User: The target is a protease inhibitor I42 family protein from Chitinophaga.

Target sequence: MDTIVKTIKTGSSVPVILPGMGTAGFQWFHSTENGHCIEIKPYDYTQDSIVRDAGTSNDEVFMITGVLPGHARVTFEQRRVWEKDGQIINTQTFDITVTQ

Starting binder sequence: QLFLFSSANGSFRQILAIIIAAFGEQHGIDKKRVEKAIEKILKNYDTMTFDDIVETLEKDFDKDADEVREFFESVLN

In silico complex, binder last:
Amino acid sequence: MDTIVKTIKTGSSVPVILPGMGTAGFQWFHSTENGHCIEIKPYDYTQDSIVRDAGTSNDEVFMITGVLPGHARVTFEQRRVWEKDGQIINTQTFDITVTQ
Amino acid sequence: QLFLFSSANGSFRQILAIIIAAFGEQHGIDKKRVEKAIEKILKNYDTMTFDDIVETLEKDFDKDADEVREFFESVLN
Repeated sequence: MDTIVKTIKTGSSVPVILPGMGTAGFQWFHSTENGHCIEIKPYDYTQDSIVRDAGTSNDEVFMITGVLPGHARVTFEQRRVWEKDGQIINTQTFDITVTQ
Repeated sequence: QLFLFSSANGSFRQILAIIIAAFGEQHGIDKKRVEKAIEKILKNYDTMTFDDIVETLEKDFDKDADEVREFFESVLN
């Protein structure tokens, strides 16, 4: 089990880059423990032509922003979007500490 | 850390561009300045070390080199 530890200041953001398998119908889904201290938003880097044209990656990027000092755990799970029993093929966990 | 995209997924060039763009967005840097820095770094990718990239962003974004380095390390590590 790989848990990545990150510390971010309130108001600051860090990108999380996760390997994509979009051509096989897999996506990354996330859940958060004590999520009130952070905000997680997908980052659509394909809207920037310089970034989009730099490669052909299917990677998914999420921006994690510190909202309030505290500690949160974020778990990302890679699974097919429409499978009823949702086989998880990859998991990545982040322990986030938000500081003032 | 070895899991973070160094060779298996996508282009190293694109991953680098994503990190630079995210840094620029976080720090409110003018989008055209960010795009020019990405273009410069990608054009010279084969001859630049990590320290060269950090120095370029320090100059182009008017940011402390340690701040730039810490951001990259936080993403890649």

Reply: All structures and outcomes here are computed predictions, and none has been tested by experiment.

User: What does Phe3→Val/Phe5→His/Phe71→Met do to the binder?

Reply: It ranks worse than the starting design, and no reliable complex is predicted. Phe71, in helix 4, rests against target Pro15, while loop residues Phe3 and Phe5 make no consistent target contact. Losing a ring against proline may matter, but these mutations cannot be separated.

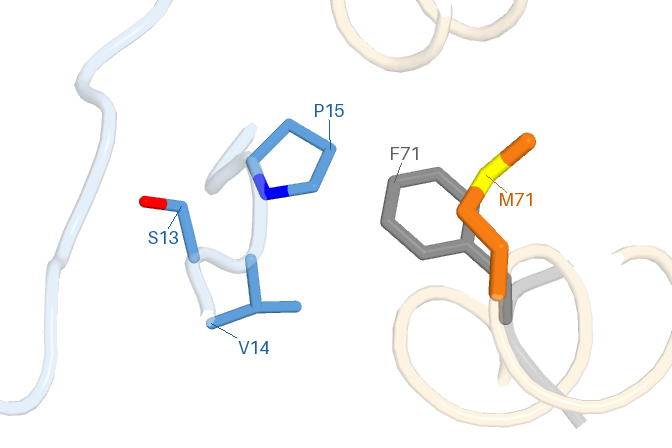
Phe71→Met near target Ser13, Val14 and Pro15, with the old side chain gray, the new one orange and target residues blue. These views use one predicted model apiece and draw its polar contacts as dashes; the text goes by what most predictions agree on, which may be fewer bonds.

User: And Asn9→Tyr/Ser74→Val/Val75→Glu?

Reply: Predicted binding is much weaker, with an uncertain binding position. In the parent sequence, loop residue Asn9 touches target Pro19. In helix 4, Ser74 makes a backbone hydrogen bond to target Lys6, and Val75 lies against target Pro15. A charge beside that nonpolar ring is one possible cause.

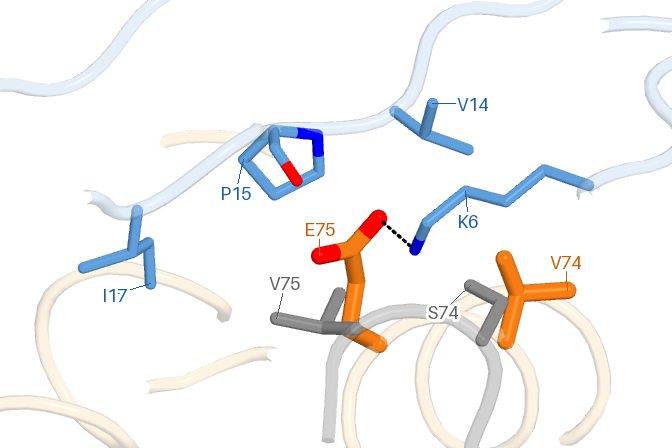
Val75→Glu and Ser74→Val near target Lys6, Val14, Pro15 and Ile17.

User: What about Leu4→Ala/Ile18→Lys/Leu42→Ile?

Reply: This is a far poorer predicted binder, again without a dependable placement. Ile18, in helix 1, sits against target Tyr45 and Val61, where a charged lysine would plausibly be costly. Leu42 only grazes target Ala54 and Leu4 has no stable contact, though neither mutation can be excluded.

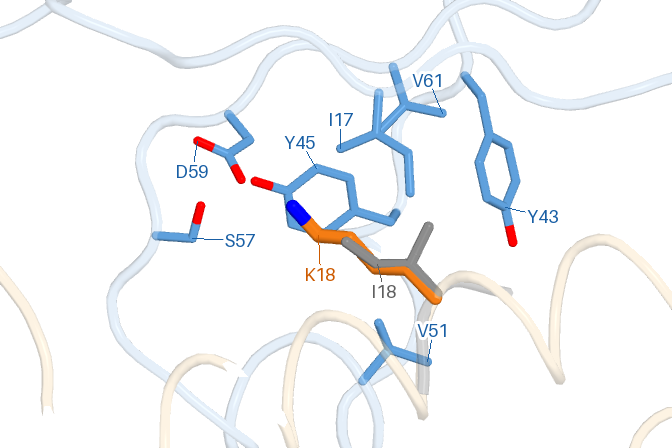
Ile18→Lys, laid onto the earlier design's pose, near target Ile17, Tyr43, Tyr45 and Val61.

User: How does Ser74→Leu fare?

Reply: Predicted affinity is much higher, and this becomes the parent sequence. Leucine keeps the backbone hydrogen bond to target Lys6 and adds side-chain contact with target Lys6, Ile8 and Val14. It probably covers a nonpolar patch that serine is too small and polar to use. Elsewhere, binder Gln14, Glu35 and Leu42 settle against target Tyr45, Asp48 and Ala54, respectively.

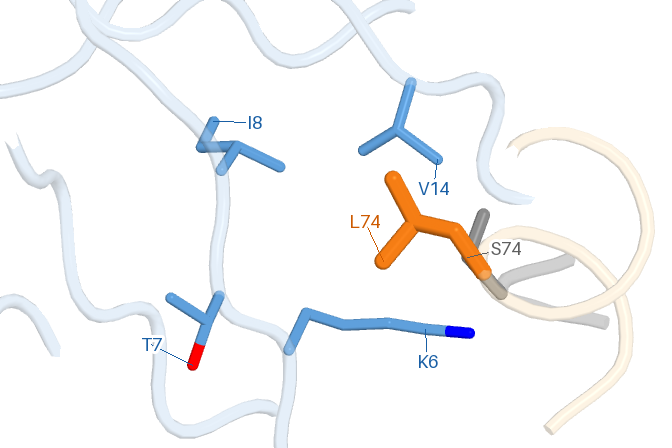
Ser74→Leu near target Lys6, Thr7, Ile8 and Val14.

User: What follows from Glu39→Tyr?

Reply: The predicted effect is negative. Glu39, in helix 2, leans on target Ile50, whereas tyrosine hardly reaches it, and binder Leu42 loses target Ala54. The rigid ring may fit this spot less well than glutamate's flexible chain.

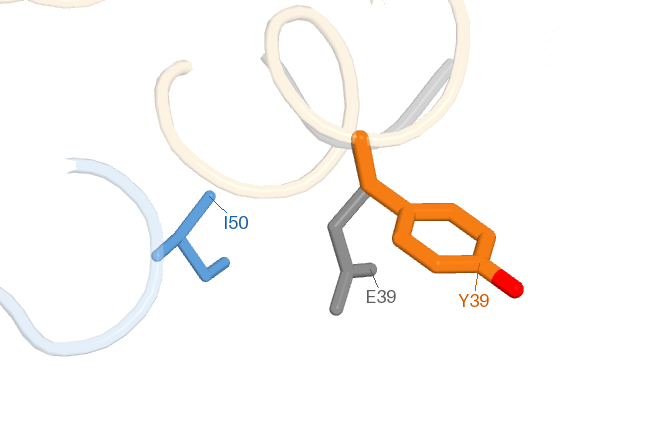
Glu39→Tyr beside target Ile50.

User: Next is Ala22→Glu/Leu74→Phe/Asn77→Phe.

Reply: It ranks far worse, and the binder cannot be placed with confidence. Ala22, in helix 1, fits against target Pro15 and Met63, a nonpolar spot that may not accept glutamate. Phenylalanine could also crowd the patch Leu74 fills, while terminal Asn77 only brushes target Ile4 and Lys6. No single cause is isolated.

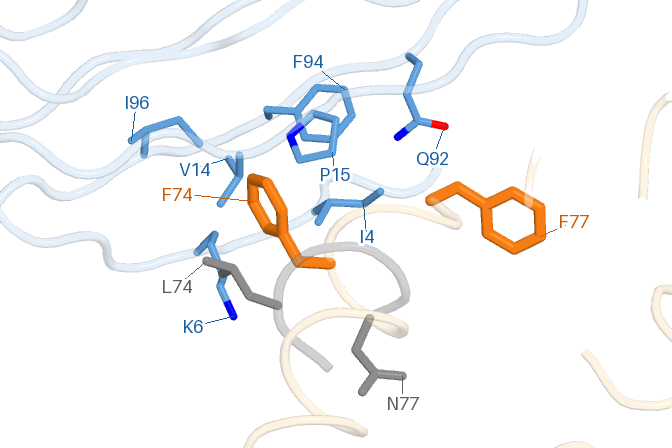
Leu74→Phe and Asn77→Phe near target Ile4, Lys6, Val14, Pro15 and Phe94.

User: What happens with Ile18→Asn?

Reply: Predicted affinity is much lower, and no trustworthy complex emerges. Ile18 nestles among target Ile17, Tyr45 and Val61. Asparagine is similar in size but polar, so this single mutation suggests that the site needs a hydrophobic side chain, which also fits the earlier lysine variant.

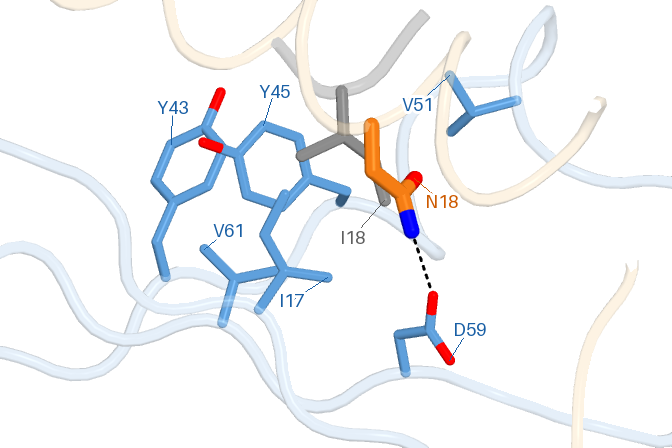
Ile18→Asn near target Ile17, Tyr43, Tyr45 and Val61.

User: And Ala17→Val, one position earlier?

Reply: The predicted effect is strongly negative. Valine keeps alanine's contact with target Val51 and adds target Ala54, and binder Asn77 gains a backbone hydrogen bond to target Lys6. However, binder Gln14 loses its hydrogen bond to the backbone of target Arg52 and its contact with Ala54, and binder Glu35 leaves target Asp48. The extra bulk seems to displace Gln14.

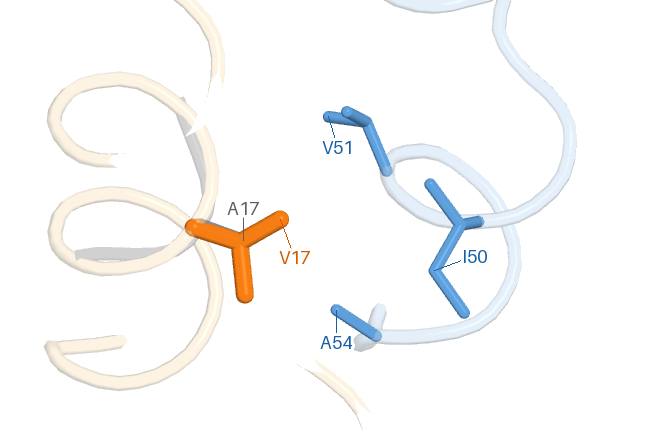
Ala17→Val near target Ile50, Val51 and Ala54.

User: How about Ile15→Leu/Glu35→Leu/Val75→Glu?

Reply: Predicted binding is far weaker. Leu15 still touches target Ile17. Leu35 removes a like-charge pairing with target Asp48, which gains a salt bridge to binder Lys31, but it gives up target Ile50. Glu75 stays against target Pro15 but lacks valine's backbone hydrogen bond to target Lys6. Binder Leu74 also loses side-chain contact with that lysine, and binder Gln14 leaves target Tyr45. Both variants carrying Glu75 fare badly, making it a suspect, though it never appears alone.

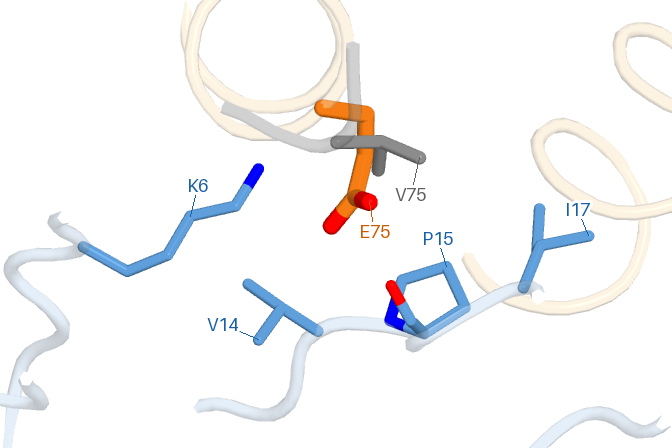
Val75→Glu near target Lys6, Val14, Pro15 and Ile17.

User: What does Ser11→Lys/Glu39→Arg/Leu76→Ile give?

Reply: It gives a poorer predicted binder. Ser11, in helix 1, only skims target Ser57, and lysine there forms a salt bridge with target Asp59. But Arg39 largely loses target Ile50, binder Glu35 comes away from target Asp48, and position 76 has no lasting contact either way. The weakened Ile50 contact echoes Tyr39 and may outweigh the salt bridge.

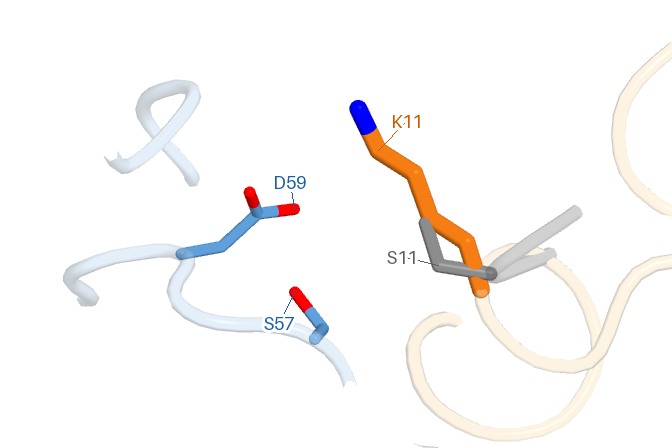
Ser11→Lys near target Ser57 and Asp59.

User: And Arg13→Tyr/Ala17→Val/Val75→Leu?

Reply: This step ranks much worse, with no well-defined complex. In the parent sequence, Arg13 scarcely meets target Ala54, Ala17 rests on target Val51, and Val75 contacts target Pro15 and Lys6. Val17 alone is already strongly unfavorable, so little can be concluded about the other mutations.

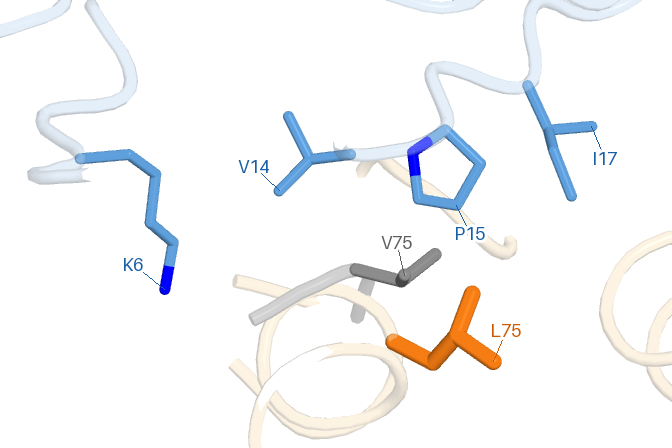
Val75→Leu near target Lys6, Val14, Pro15 and Ile17.

User: What is the effect of Leu42→Glu?

Reply: Predicted affinity is far lower. Glutamate still touches target Ala54 from helix 2, and new hydrogen bonds link binder Asn9 to target Gly20 and Asp59, and binder Gly10 to Asp59. Yet binder Gln14 loses target Tyr45 and its bond to the target Arg52 backbone, and binder Glu35 loses target Asp48. A charge here may shift the binder into a less favorable seat.

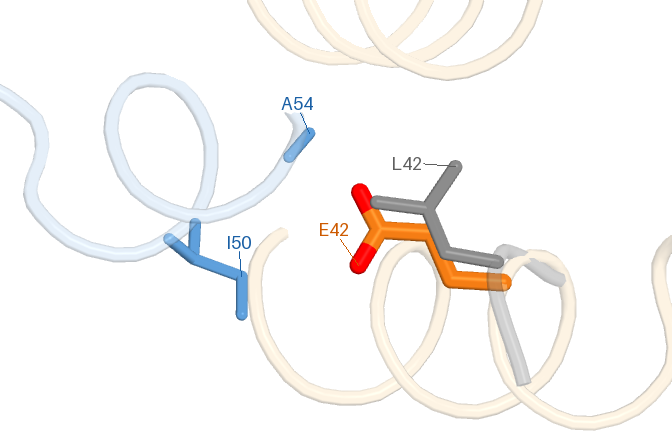
Leu42→Glu near target Ile50 and Ala54.

User: And Leu42→Ile?

Reply: Predicted binding is about the same, and the parent sequence is kept. Isoleucine has no regular contact with target Ala54, so that contact looks dispensable. Taken with the glutamate result, this suggests that hydrophobic character is what matters here, perhaps for the binder's own packing.

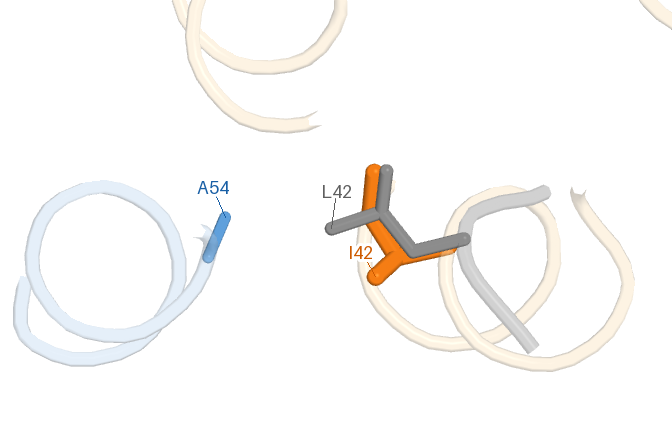
Leu42→Ile beside target Ala54.

User: What does Gln14→Thr do?

Reply: It makes a much poorer predicted binder. From helix 1, Gln14 hydrogen-bonds to the backbone of target Val51, Arg52, Gly55 and Ser57 and lies against target Tyr45, Ala54 and Gly55. Threonine manages only the Gly55 bond and a contact with Ser57. Binder Ile18 gains target Tyr43, while binder Glu35 loses target Asp48. Glutamine's long side chain both donates and accepts hydrogen bonds, and threonine is probably too short to replace it.

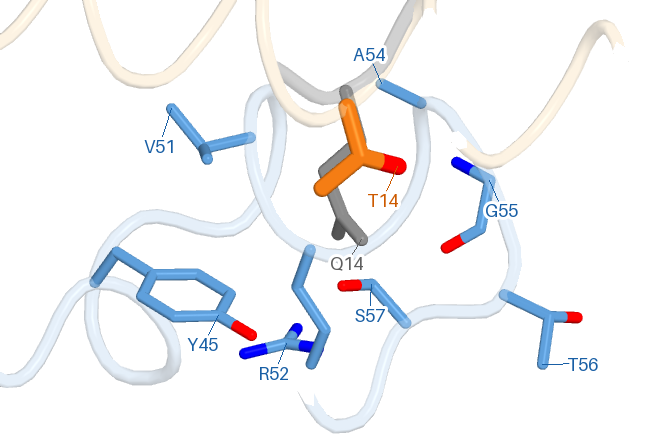
Gln14→Thr near target Tyr45, Val51, Arg52, Gly55 and Ser57.

User: How does Ala17→Glu compare with the parent sequence?

Reply: It ranks worse. Glutamate trades the contact with target Val51 for hydrogen bonds to target Ser49 and the Ile50 backbone, and binder Lys31 forms a salt bridge with target Asp48. Meanwhile, binder Gln14 loses its bonds to the backbone of target Val51 and Arg52, along with its Ala54 contact. As with valine, a larger residue appears to disturb Gln14.

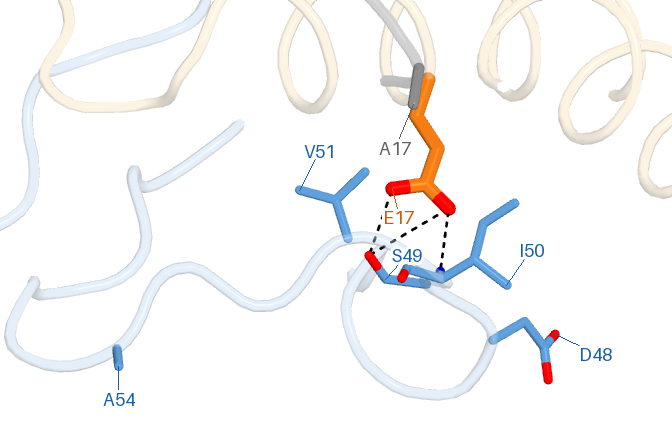
Ala17→Glu near target Asp48, Ser49, Ile50, Val51 and Ala54.

User: What about Val34→Ile/Thr47→Lys/Ala65→Pro?

Reply: The predicted effect is positive, and all three mutations enter the parent sequence. Positions 34 and 47 are in helix 2 and position 65 is in helix 4, and none consistently touches the target before or after. Binder Glu25 does come to rest against target Tyr43. The contacts do not clearly explain the gain, which may come through the binder's fold, and no one mutation can take the credit.

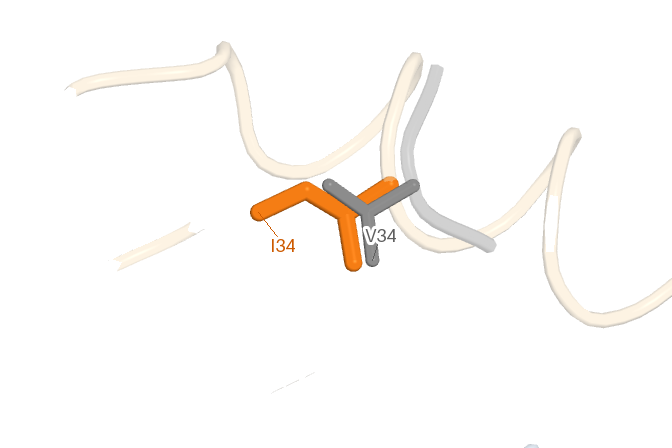
Val34→Ile, with no target residue close enough to be drawn.

User: And Ile15→Val?

Reply: Predicted affinity is essentially unchanged, so Ile15 stays. Both side chains reach from helix 1 to target Ile17, suggesting that the smaller branched residue is enough for this contact.

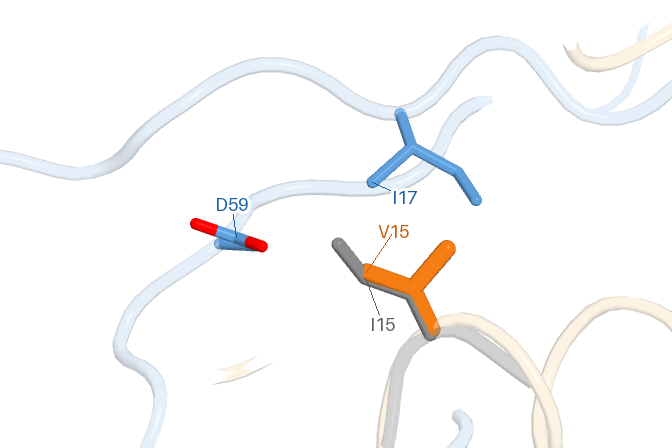
Ile15→Val near target Ile17 and Asp59.

User: What comes of Ala21→Arg?

Reply: Predicted binding is weaker. Ala21, in helix 1, only lightly touches target Tyr43 and Val51. Arginine reaches a salt bridge with target Asp48, while binder Arg13 gains target Ala54 and binder Gln14 gains target Val51 and Thr56. However, binder Ala17 loses Val51, and binder Glu25 loses both its hydrogen bond and its packing with Tyr43. The long side chain probably disrupts more than its charge repays.

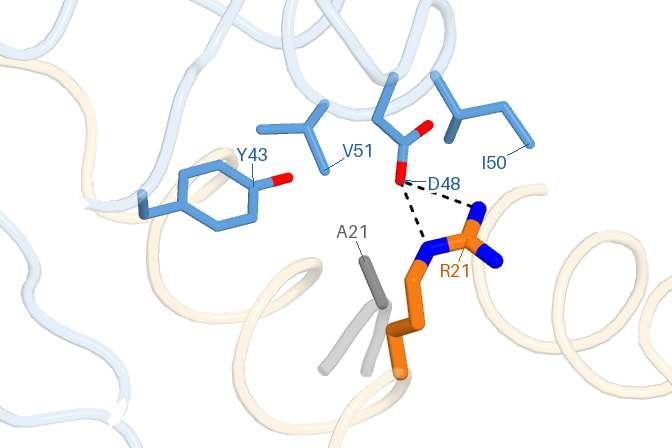
Ala21→Arg near target Tyr43, Asp48, Ile50 and Val51.

User: Which design is best overall, and what does this target want from a binder?

Reply: The best predicted binder carries Val34→Ile/Thr47→Lys/Ala65→Pro/Ser74→Leu. It ranks far better than the starting design, and its interface is predicted with confidence.

Final sequence: QLFLFSSANGSFRQILAIIIAAFGEQHGIDKKRIEKAIEKILKNYDKMTFDDIVETLEKDFDKDPDEVREFFELVLN

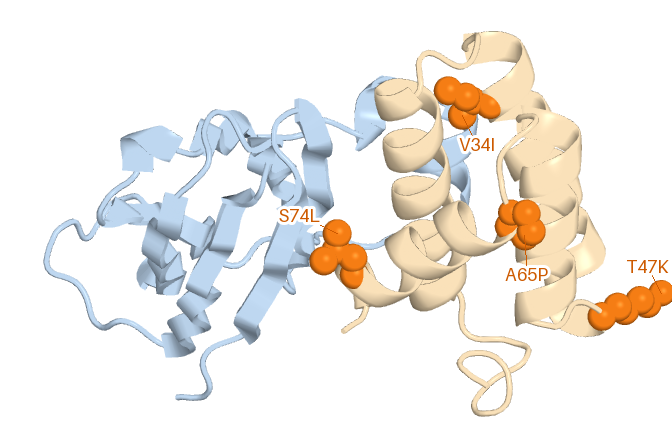
The final complex, with the target pale blue, the binder pale orange and side chains that differ from the start as orange spheres.

In helix 1, the predictions favor glutamine at position 14, bonding to the target backbone between Val51 and Ser57, and hydrophobic Ile18 against target Ile17, Tyr43, Tyr45 and Val61. They favor small residues at binder positions 17 and 21, and accept isoleucine or valine at 15. Binder Ala22, Glu25 and Gln26 extend this face to target Pro15, Tyr43 and Ser13, respectively, though none is changed alone.

In helix 4, they favor leucine at 74, covering target Lys6, Ile8 and Val14, with nonpolar Phe71 and Val75 kept against target Pro15 on less direct evidence. In helix 2, binder Glu35, Ile38 and Glu39 meet target Ile50, and leucine or isoleucine suits position 42.

The predictions disfavor a polar residue at binder position 18, threonine at 14, glutamate at 42, tyrosine at 39, extra bulk at 17 or 21, and possibly a charge at 75. Every variant that gains a salt bridge loses other contacts and ranks worse, so they favor preserving the Gln14 hydrogen bonds and the close nonpolar fit over adding charge pairs.